Scientist: This site mixes exposed aromatic and aliphatic side chains with charged ones, mostly on helices. How can a nanobody cover the greasy parts without stranding a charge? The target is a bacterial RNA polymerase sigma-70 region 4 domain-containing protein.

Target sequence: MPDADDLIRRYCSKKDQAAFRRFYQHEAPRLWKYFVARGCDPDTAYDLLSESFLRFIQTVCKNPAAPLPLLYRIALNLRIDLHRRAQHWPVRMDPELLAAIPATESDPLAGETVLKAMQTLHGDEQNLLLMRYWIGLTHAEVAQAIGLPEGTVRRQAAAALHKLRGMLEP

Starting nanobody, numbered sequentially rather than by an antibody scheme: QVQLVETGGGLVQPGGSLRLSCTASGFAIEYFTMTWYRQAPGKQRELVAVIYPFGNKTNYTDSVRGRFTISRDNTKNMVYLQMNSLKPEDTAVYYCNVRFSNSWGQGTQVTVSS

Co-folded model of the target and the binder:
Amino acid sequence: MPDADDLIRRYCSKKDQAAFRRFYQHEAPRLWKYFVARGCDPDTAYDLLSESFLRFIQTVCKNPAAPLPLLYRIALNLRIDLHRRAQHWPVRMDPELLAAIPATESDPLAGETVLKAMQTLHGDEQNLLLMRYWIGLTHAEVAQAIGLPEGTVRRQAAAALHKLRGMLEP
Amino acid sequence: QVQLVETGGGLVQPGGSLRLSCTASGFAIEYFTMTWYRQAPGKQRELVAVIYPFGNKTNYTDSVRGRFTISRDNTKNMVYLQMNSLKPEDTAVYYCNVRFSNSWGQGTQVTVSS
């Protein structure tokens, strides 16, 4: 989202609820898809989405510069803790649940073959590729989200992308 | 400041109905998975109903399915629990919360007895 910083600064400084709603409407479907791409069932993805935004609104106004790295850092930490959570009610994947997902601008990981190849990568490699190329965070933003130096992120993302290309080429 | 205040409890005969209300302040409920829990004396708190942020999809524990309905009014920032065909085993303190929040309100007492 190109104006995320501005929207969140307006939310924090002026309590601009319309600015937060615009941020949420754009970023929530993308975060939900991130959780699903990382192997969460749809019900778990809704719960992680809700908790991510709860923690986000509790902390973002302390330092509102770079809200997307903060959101994805929170999401990463919650995904790590998934196995410690209270049990979730089983939810079957069904058309009504899929239709409840808010529309997004695009899905950059088109094709079943790319998703299958992605799933064979190590979890850290999947996170890098999803954040960089699906979500569209810059290398600096991914570095902030993951807590690695930007140079390390550049090298690891390039290596992971090279692996993925090798899997997709004959 | 996230705050949730439950109201609408009371004493009702078996087969009766109550509507619980939850007023939220400090955040917009629209964006969150909202829940009702209940705690009977000497028992652990249990999840009763959930409403998700998208499409108002809902879910219920088996013992209340078909009798209870969770709903929300995002304009009023309120969550509701319509309880029909009440039974003595529904007697509990009922709590509203954001799913996974550790911050609990006072709850509202529901007592079902003849």

Colleague: Every structure and outcome here is computed, not measured. Each trial mutates the template, our best binder so far.

Scientist: Take N59->Q, in CDR2, where asparagine rests against the target's W89.

Colleague: It is predicted to be neutral, so the template stays. Glutamine meets the same tryptophan, suggesting either amide suffices.

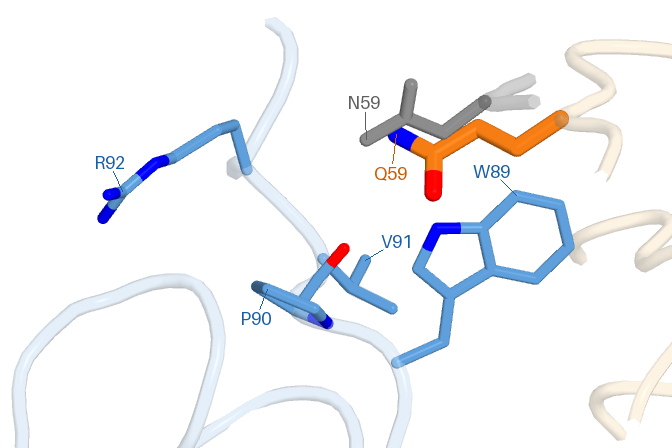
N59->Q near target W89, with the old side chain gray, the new one orange and target residues blue. Dashes in these pictures mark polar contacts in a single prediction; the text counts only contacts that most of the models share.

Scientist: What about P53->I + K57->Y + F100->L? The first two graze target Y24 and D94 respectively, while F100 in CDR3 lies against target D47 and E51.

Colleague: That is a poorer predicted binder. Its placement is uncertain, so contacts cannot single out a cause.

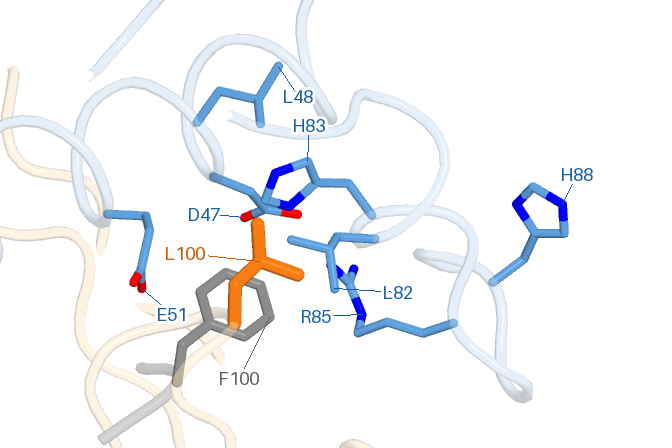
F100->L near target D47 and E51.

Scientist: And F32->Q + N59->D? F32 in CDR1 nestles against target F53, L54 and I57, and N59 meets W89.

Colleague: The pair is predicted to bind worse, with no reliable docking. A polar amide may suit that hydrophobic patch badly, though the new charge could also matter.

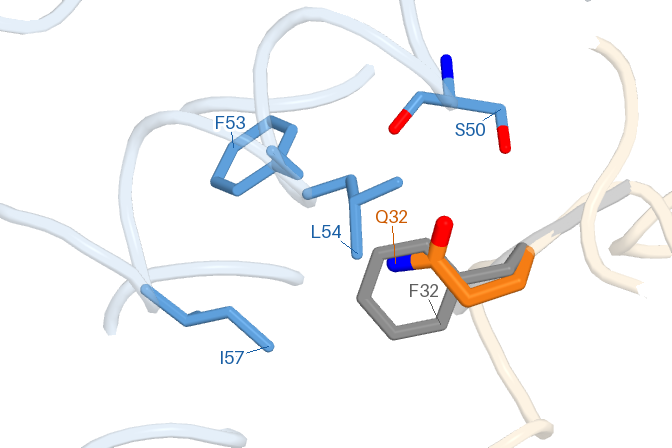
F32->Q, overlaid on the earlier pose, near target F53, L54 and I57.

Scientist: Suppose F32->W comes alone, at that same patch?

Colleague: It is predicted to be deleterious, and the model cannot settle on an arrangement. Tryptophan is also aromatic, so its size or shape is probably the trouble.

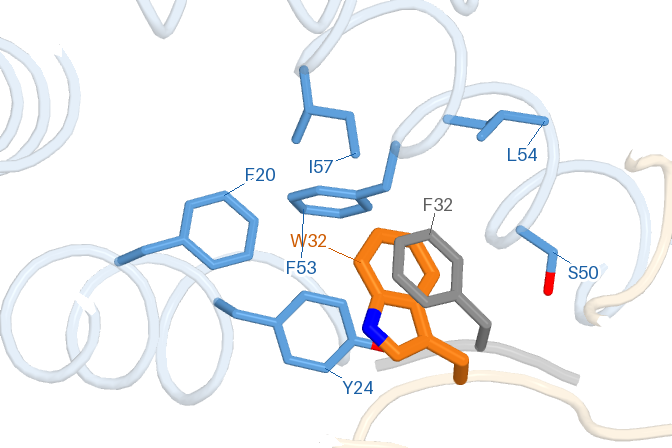
F32->W near target F53, L54 and I57.

Scientist: Consider I29->V + Y31->F + F100->Y. I29 has no steady partner. Y31 contacts target F20, R21 and Y24, with a backbone hydrogen bond to Y24, and F100 meets D47 and E51.

Colleague: These are predicted to be tolerated, without gain, and are not kept. V29 stays uninvolved and Y100 retains only D47. F31 preserves tyrosine's contacts, so that hydroxyl seems dispensable here.

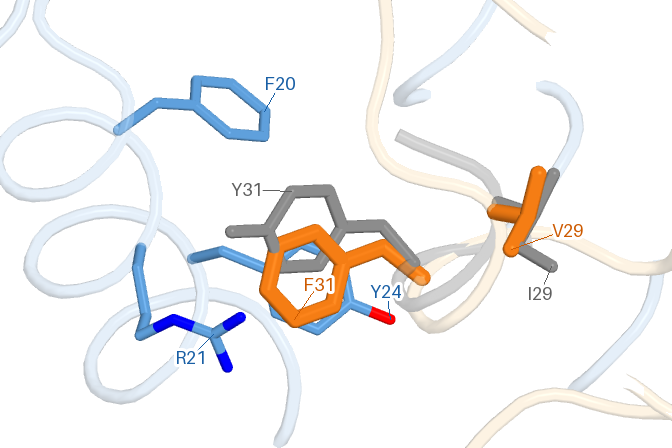
Y31->F and I29->V near target F20, R21 and Y24.

Scientist: How does E30->D + F32->L fare? E30 forms a salt bridge with target R21, and F32 covers the hydrophobic patch.

Colleague: It is less likely to bind, by the model, and yields no dependable structure. Both side chains shrink, so either might fall short of its partners.

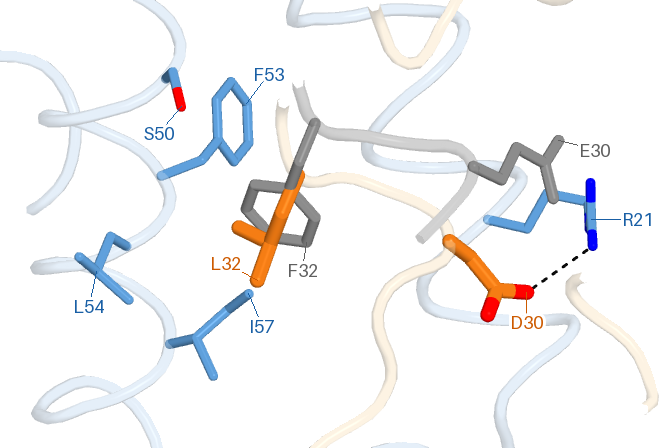
F32->L and E30->D near target R21, F53, L54 and I57.

Scientist: Then Y31->Q + P53->L + V98->M? Y31 sits against target F20, R21 and Y24, P53 brushes Y24, and V98 has no regular contact.

Colleague: That is predicted to bind far worse, with its position unresolved. Losing the ring beside two target aromatics is a plausible cause, but is not isolated.

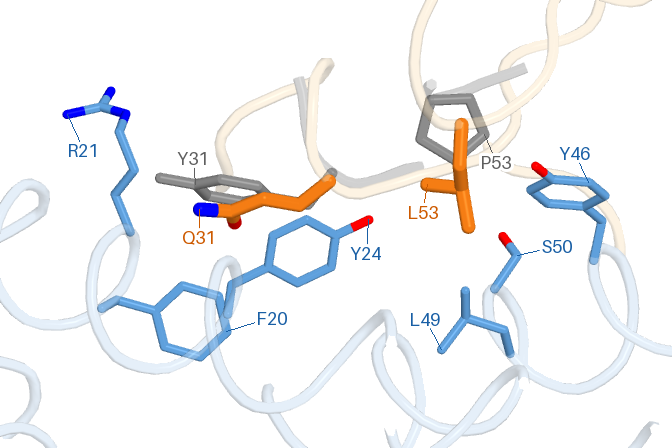
Y31->Q and P53->L near target F20, R21, Y24 and Y46.

Scientist: What of E30->P + F54->L + F100->Y? E30 pairs with target R21, F54 in CDR2 touches target A28, Y46 and L49, and F100 meets D47 and E51.

Colleague: This is a better predicted binder and becomes the template. P30 gives up the salt bridge and only skims target Y24. The binder's L54 adds Y24, Y100 trades E51 for R85, and binder T33 gains a hydrogen bond to target D47. Leucine may fit the hollow better, or proline may stiffen CDR1, but the credit cannot be divided.

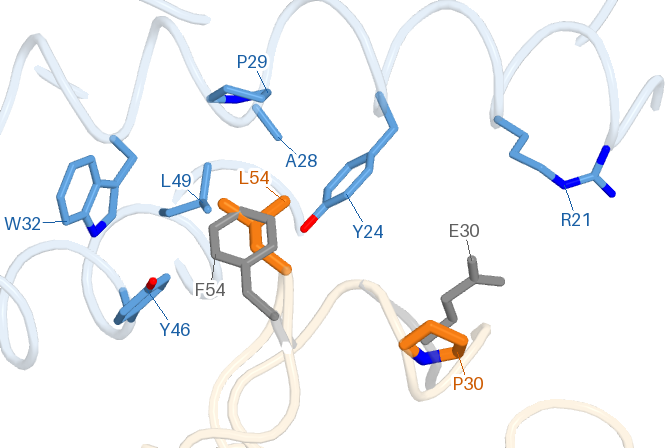
F54->L and E30->P near target R21, Y24, A28, Y46 and L49.

Scientist: Now T33->S + L54->F + G55->S. T33 hydrogen-bonds to target D47 and, through backbone, S50. The binder's L54 occupies that hollow, and G55 has no lasting contact.

Colleague: The set is predicted to be damaging. S33 loses the D47 bond, F54 leaves target A28 and Y46 while reaching I101, and S55 hardly meets target L97. The lost bond or the displaced ring could explain it.

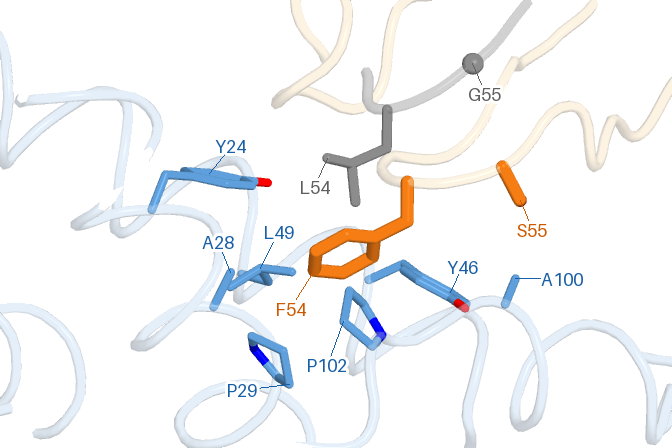
L54->F and G55->S near target Y24, A28, Y46 and L49.

Scientist: What does Y52->E do? That CDR2 tyrosine leans on target D43 and Y46.

Colleague: It is predicted to be strongly deleterious, leaving no trustworthy docking. It removes a ring and puts negative charge near target D43 and D47, which probably repel it.

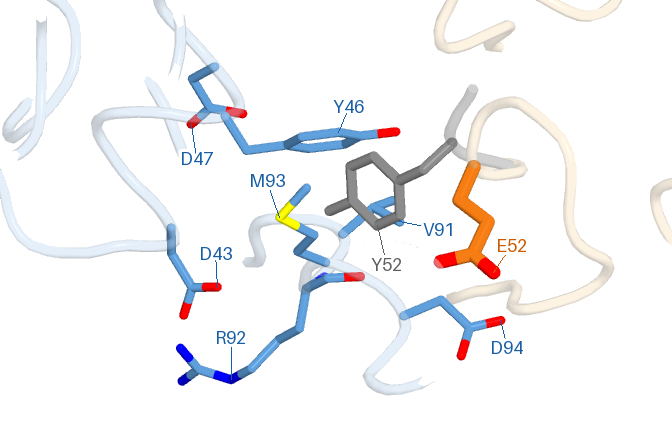
Y52->E near target D43, Y46 and D47.

Scientist: And Y52->I + P53->Y + V98->T? Y52 has those same partners, P53 now touches target Y46, and V98 grazes target S50 and L54.

Colleague: By the model, it is far less likely to bind, and its placement is unclear. No acid is added, so the missing ring at 52 may matter, though replacing proline could also distort the loop.

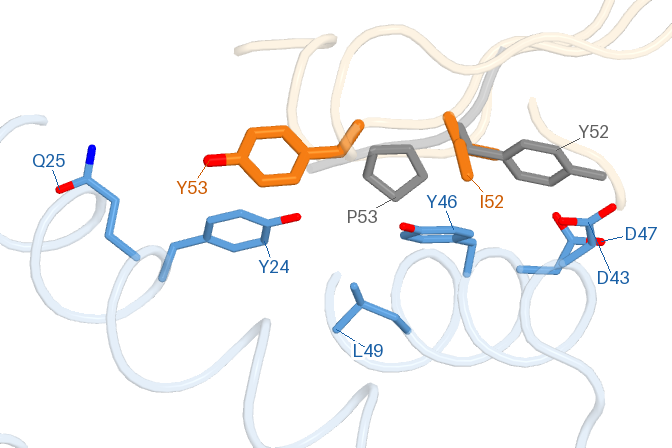
Y52->I and P53->Y, overlaid on the earlier pose, near target D43, Y46 and D47.

Scientist: Take Y31->F + L54->F. Y31 lies against target F20 and Y24, and the binder's L54 against Y24, A28, Y46 and L49.

Colleague: That is a much poorer predicted binder, without a settled structure. Y31->F was tolerated in an earlier combination, which casts suspicion on position 54. Yet the starting design has phenylalanine there, so context probably matters.

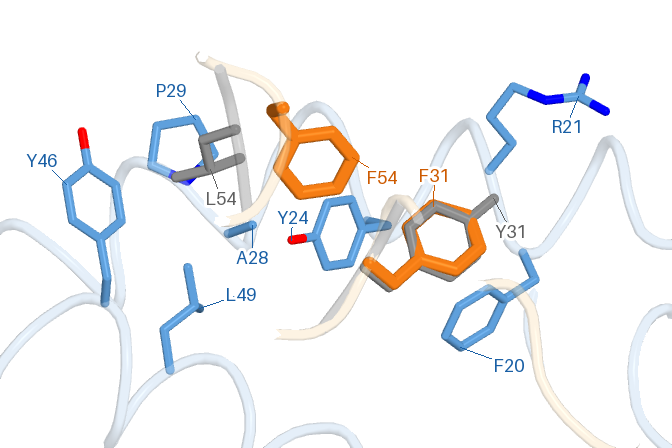
L54->F and Y31->F, overlaid on the earlier pose, near target F20, Y24, Y46 and L49.

Scientist: How about Y31->F + L54->A + Y100->F? The first two start from those same contacts, and Y100 touches target D47 and R85.

Colleague: It is predicted to bind much worse, and the model finds no convincing arrangement. Alanine may leave the hollow empty, although Y31->F appears in both this loss and the previous one.

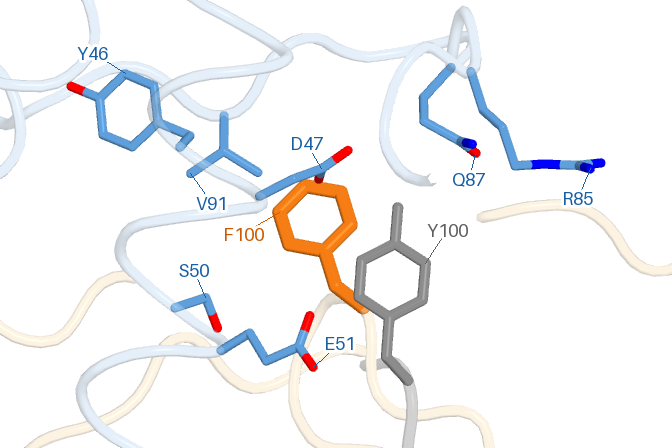
Y100->F near target D47, E51 and R85.

Scientist: What happens with F27->Y? This CDR1 phenylalanine has no consistent target contact.

Colleague: It is predicted to be highly advantageous and becomes the template. Y27 settles against target L54 and I57, while binder Y100 loses target R85. The added hydroxyl may anchor the ring near target Q58, extending coverage of the hydrophobic patch.

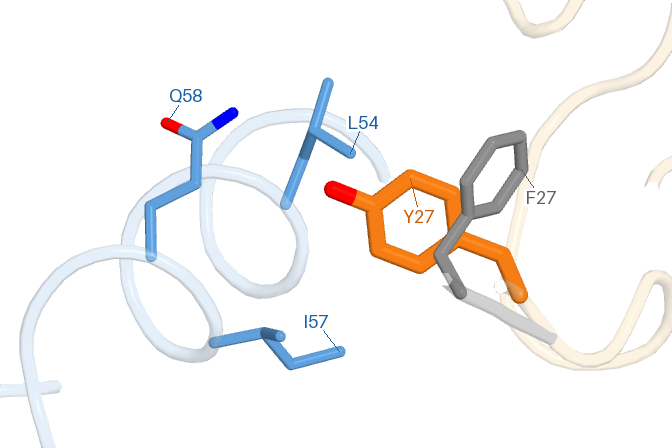
F27->Y near target L54, I57 and Q58.

Scientist: And Y52->M + Y100->G? Here Y52 touches target Y46, and Y100 meets target D47 and E51.

Colleague: The pair is predicted to be severely damaging, with no credible placement. Two rings disappear and glycine may loosen CDR3, so either mutation could be responsible.

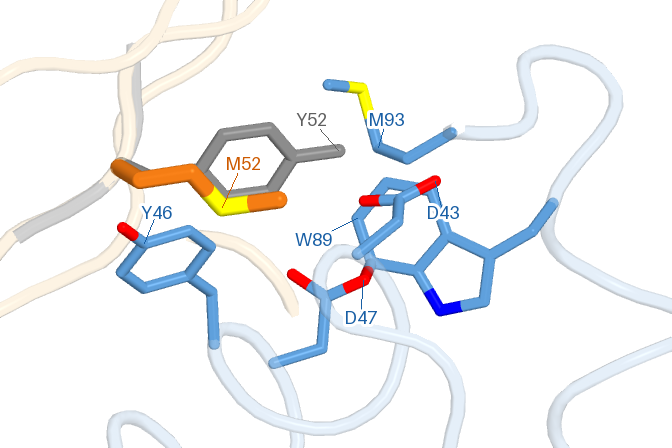
Y52->M, overlaid on the earlier pose, near target D43, Y46 and D47.

Scientist: Consider Y31->W + R99->N + Y100->E. Y31 contacts target F20, R21 and Y24, R99 brushes target D47 and L54, and Y100 meets D47 and E51.

Colleague: That is predicted to bind far worse, and the binder shifts. W31 loses F20, N99 hydrogen-bonds to target S50 and E51, and E100 forms a salt bridge with target R85. The new bonds apparently cannot offset the lost ring contacts or a more negative CDR3 facing target acids.

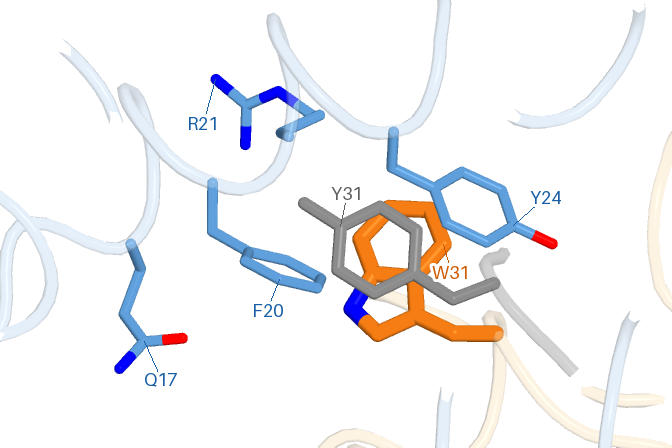
Y31->W near target F20, R21 and Y24.

Scientist: What about L54->M + Y100->F? The binder's L54 now touches target A28, P29, W32, Y46 and L49, and Y100 still meets D47 and E51.

Colleague: This is predicted to be beneficial and becomes the template. M54 keeps those partners and adds target Y24, while F100 keeps tyrosine's. Flexible methionine may fill the hollow more fully, though neither mutation is tested alone.

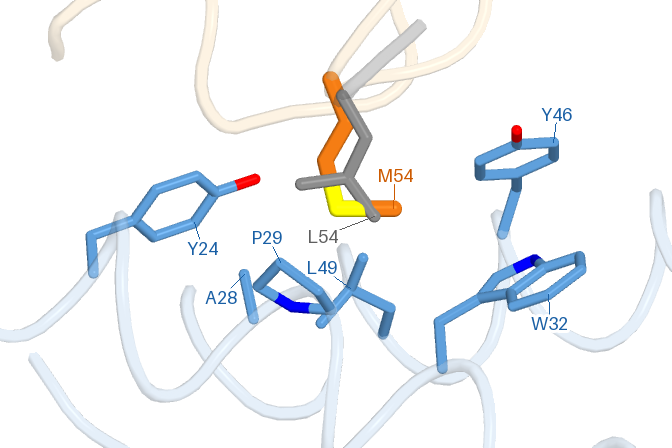
L54->M near target Y24, A28, P29, W32, Y46 and L49.

Scientist: Then F32->L + Y52->R + F100->Y? F32 covers target S50, F53, L54 and I57, Y52 meets D43 and Y46, and F100 meets D47 and E51.

Colleague: It is much less likely to bind, by the model. L32 loses F53 and I57, and Y100 loses E51. R52 keeps Y46 and trades D43 for a salt bridge with D47, which seemingly cannot repay the lost packing.

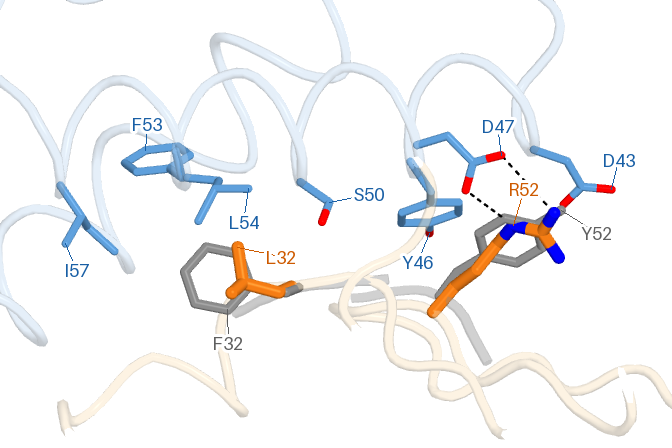
F32->L and Y52->R near target D47, F53, L54 and I57.

Scientist: Which design comes out best?

Colleague: The one carrying F27->Y + E30->P + F54->M, with position 100 back at phenylalanine. It is predicted to bind far better than the start, and its modelled interface is confident.

Final sequence: QVQLVETGGGLVQPGGSLRLSCTASGYAIPYFTMTWYRQAPGKQRELVAVIYPMGNKTNYTDSVRGRFTISRDNTKNMVYLQMNSLKPEDTAVYYCNVRFSNSWGQGTQVTVSS

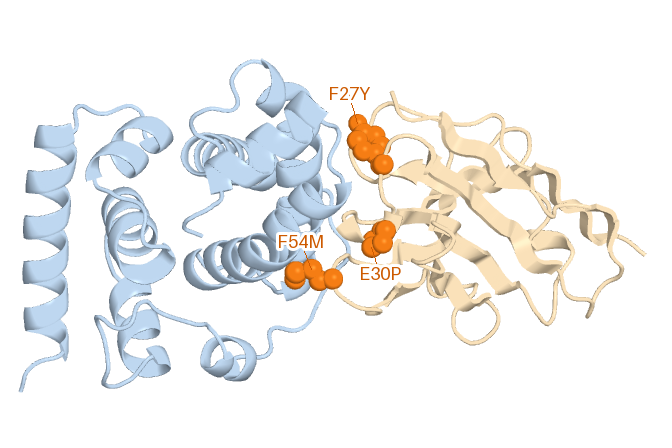
The final complex, with the target pale blue, the binder pale orange and side chains that differ from the start as orange spheres.

Scientist: So what does this target want?

Colleague: The predictions favor well-fitted aromatics in CDR1. Binder Y27 and F32 share the patch around target L54 and I57, with Y27 hydrogen-bonding to Q58, while Y31 lies against target F20, R21 and Y24. In CDR2, they favor Y52 against target Y46, and methionine or leucine at 54 in the neighboring hollow. Binder F100, or tyrosine there, covers target D47, and binder L47 and N59 meet target W89.

Polar contacts surround this packing: binder T33 and R99 engage target D47, and binder K57 pairs with D43. The salt bridge to target R21 appears expendable. The predictions argue against resizing F32, removing the rings at 31, 52 or 100, and bringing acids toward the target's acidic stretch, though much of that evidence comes from combined mutations.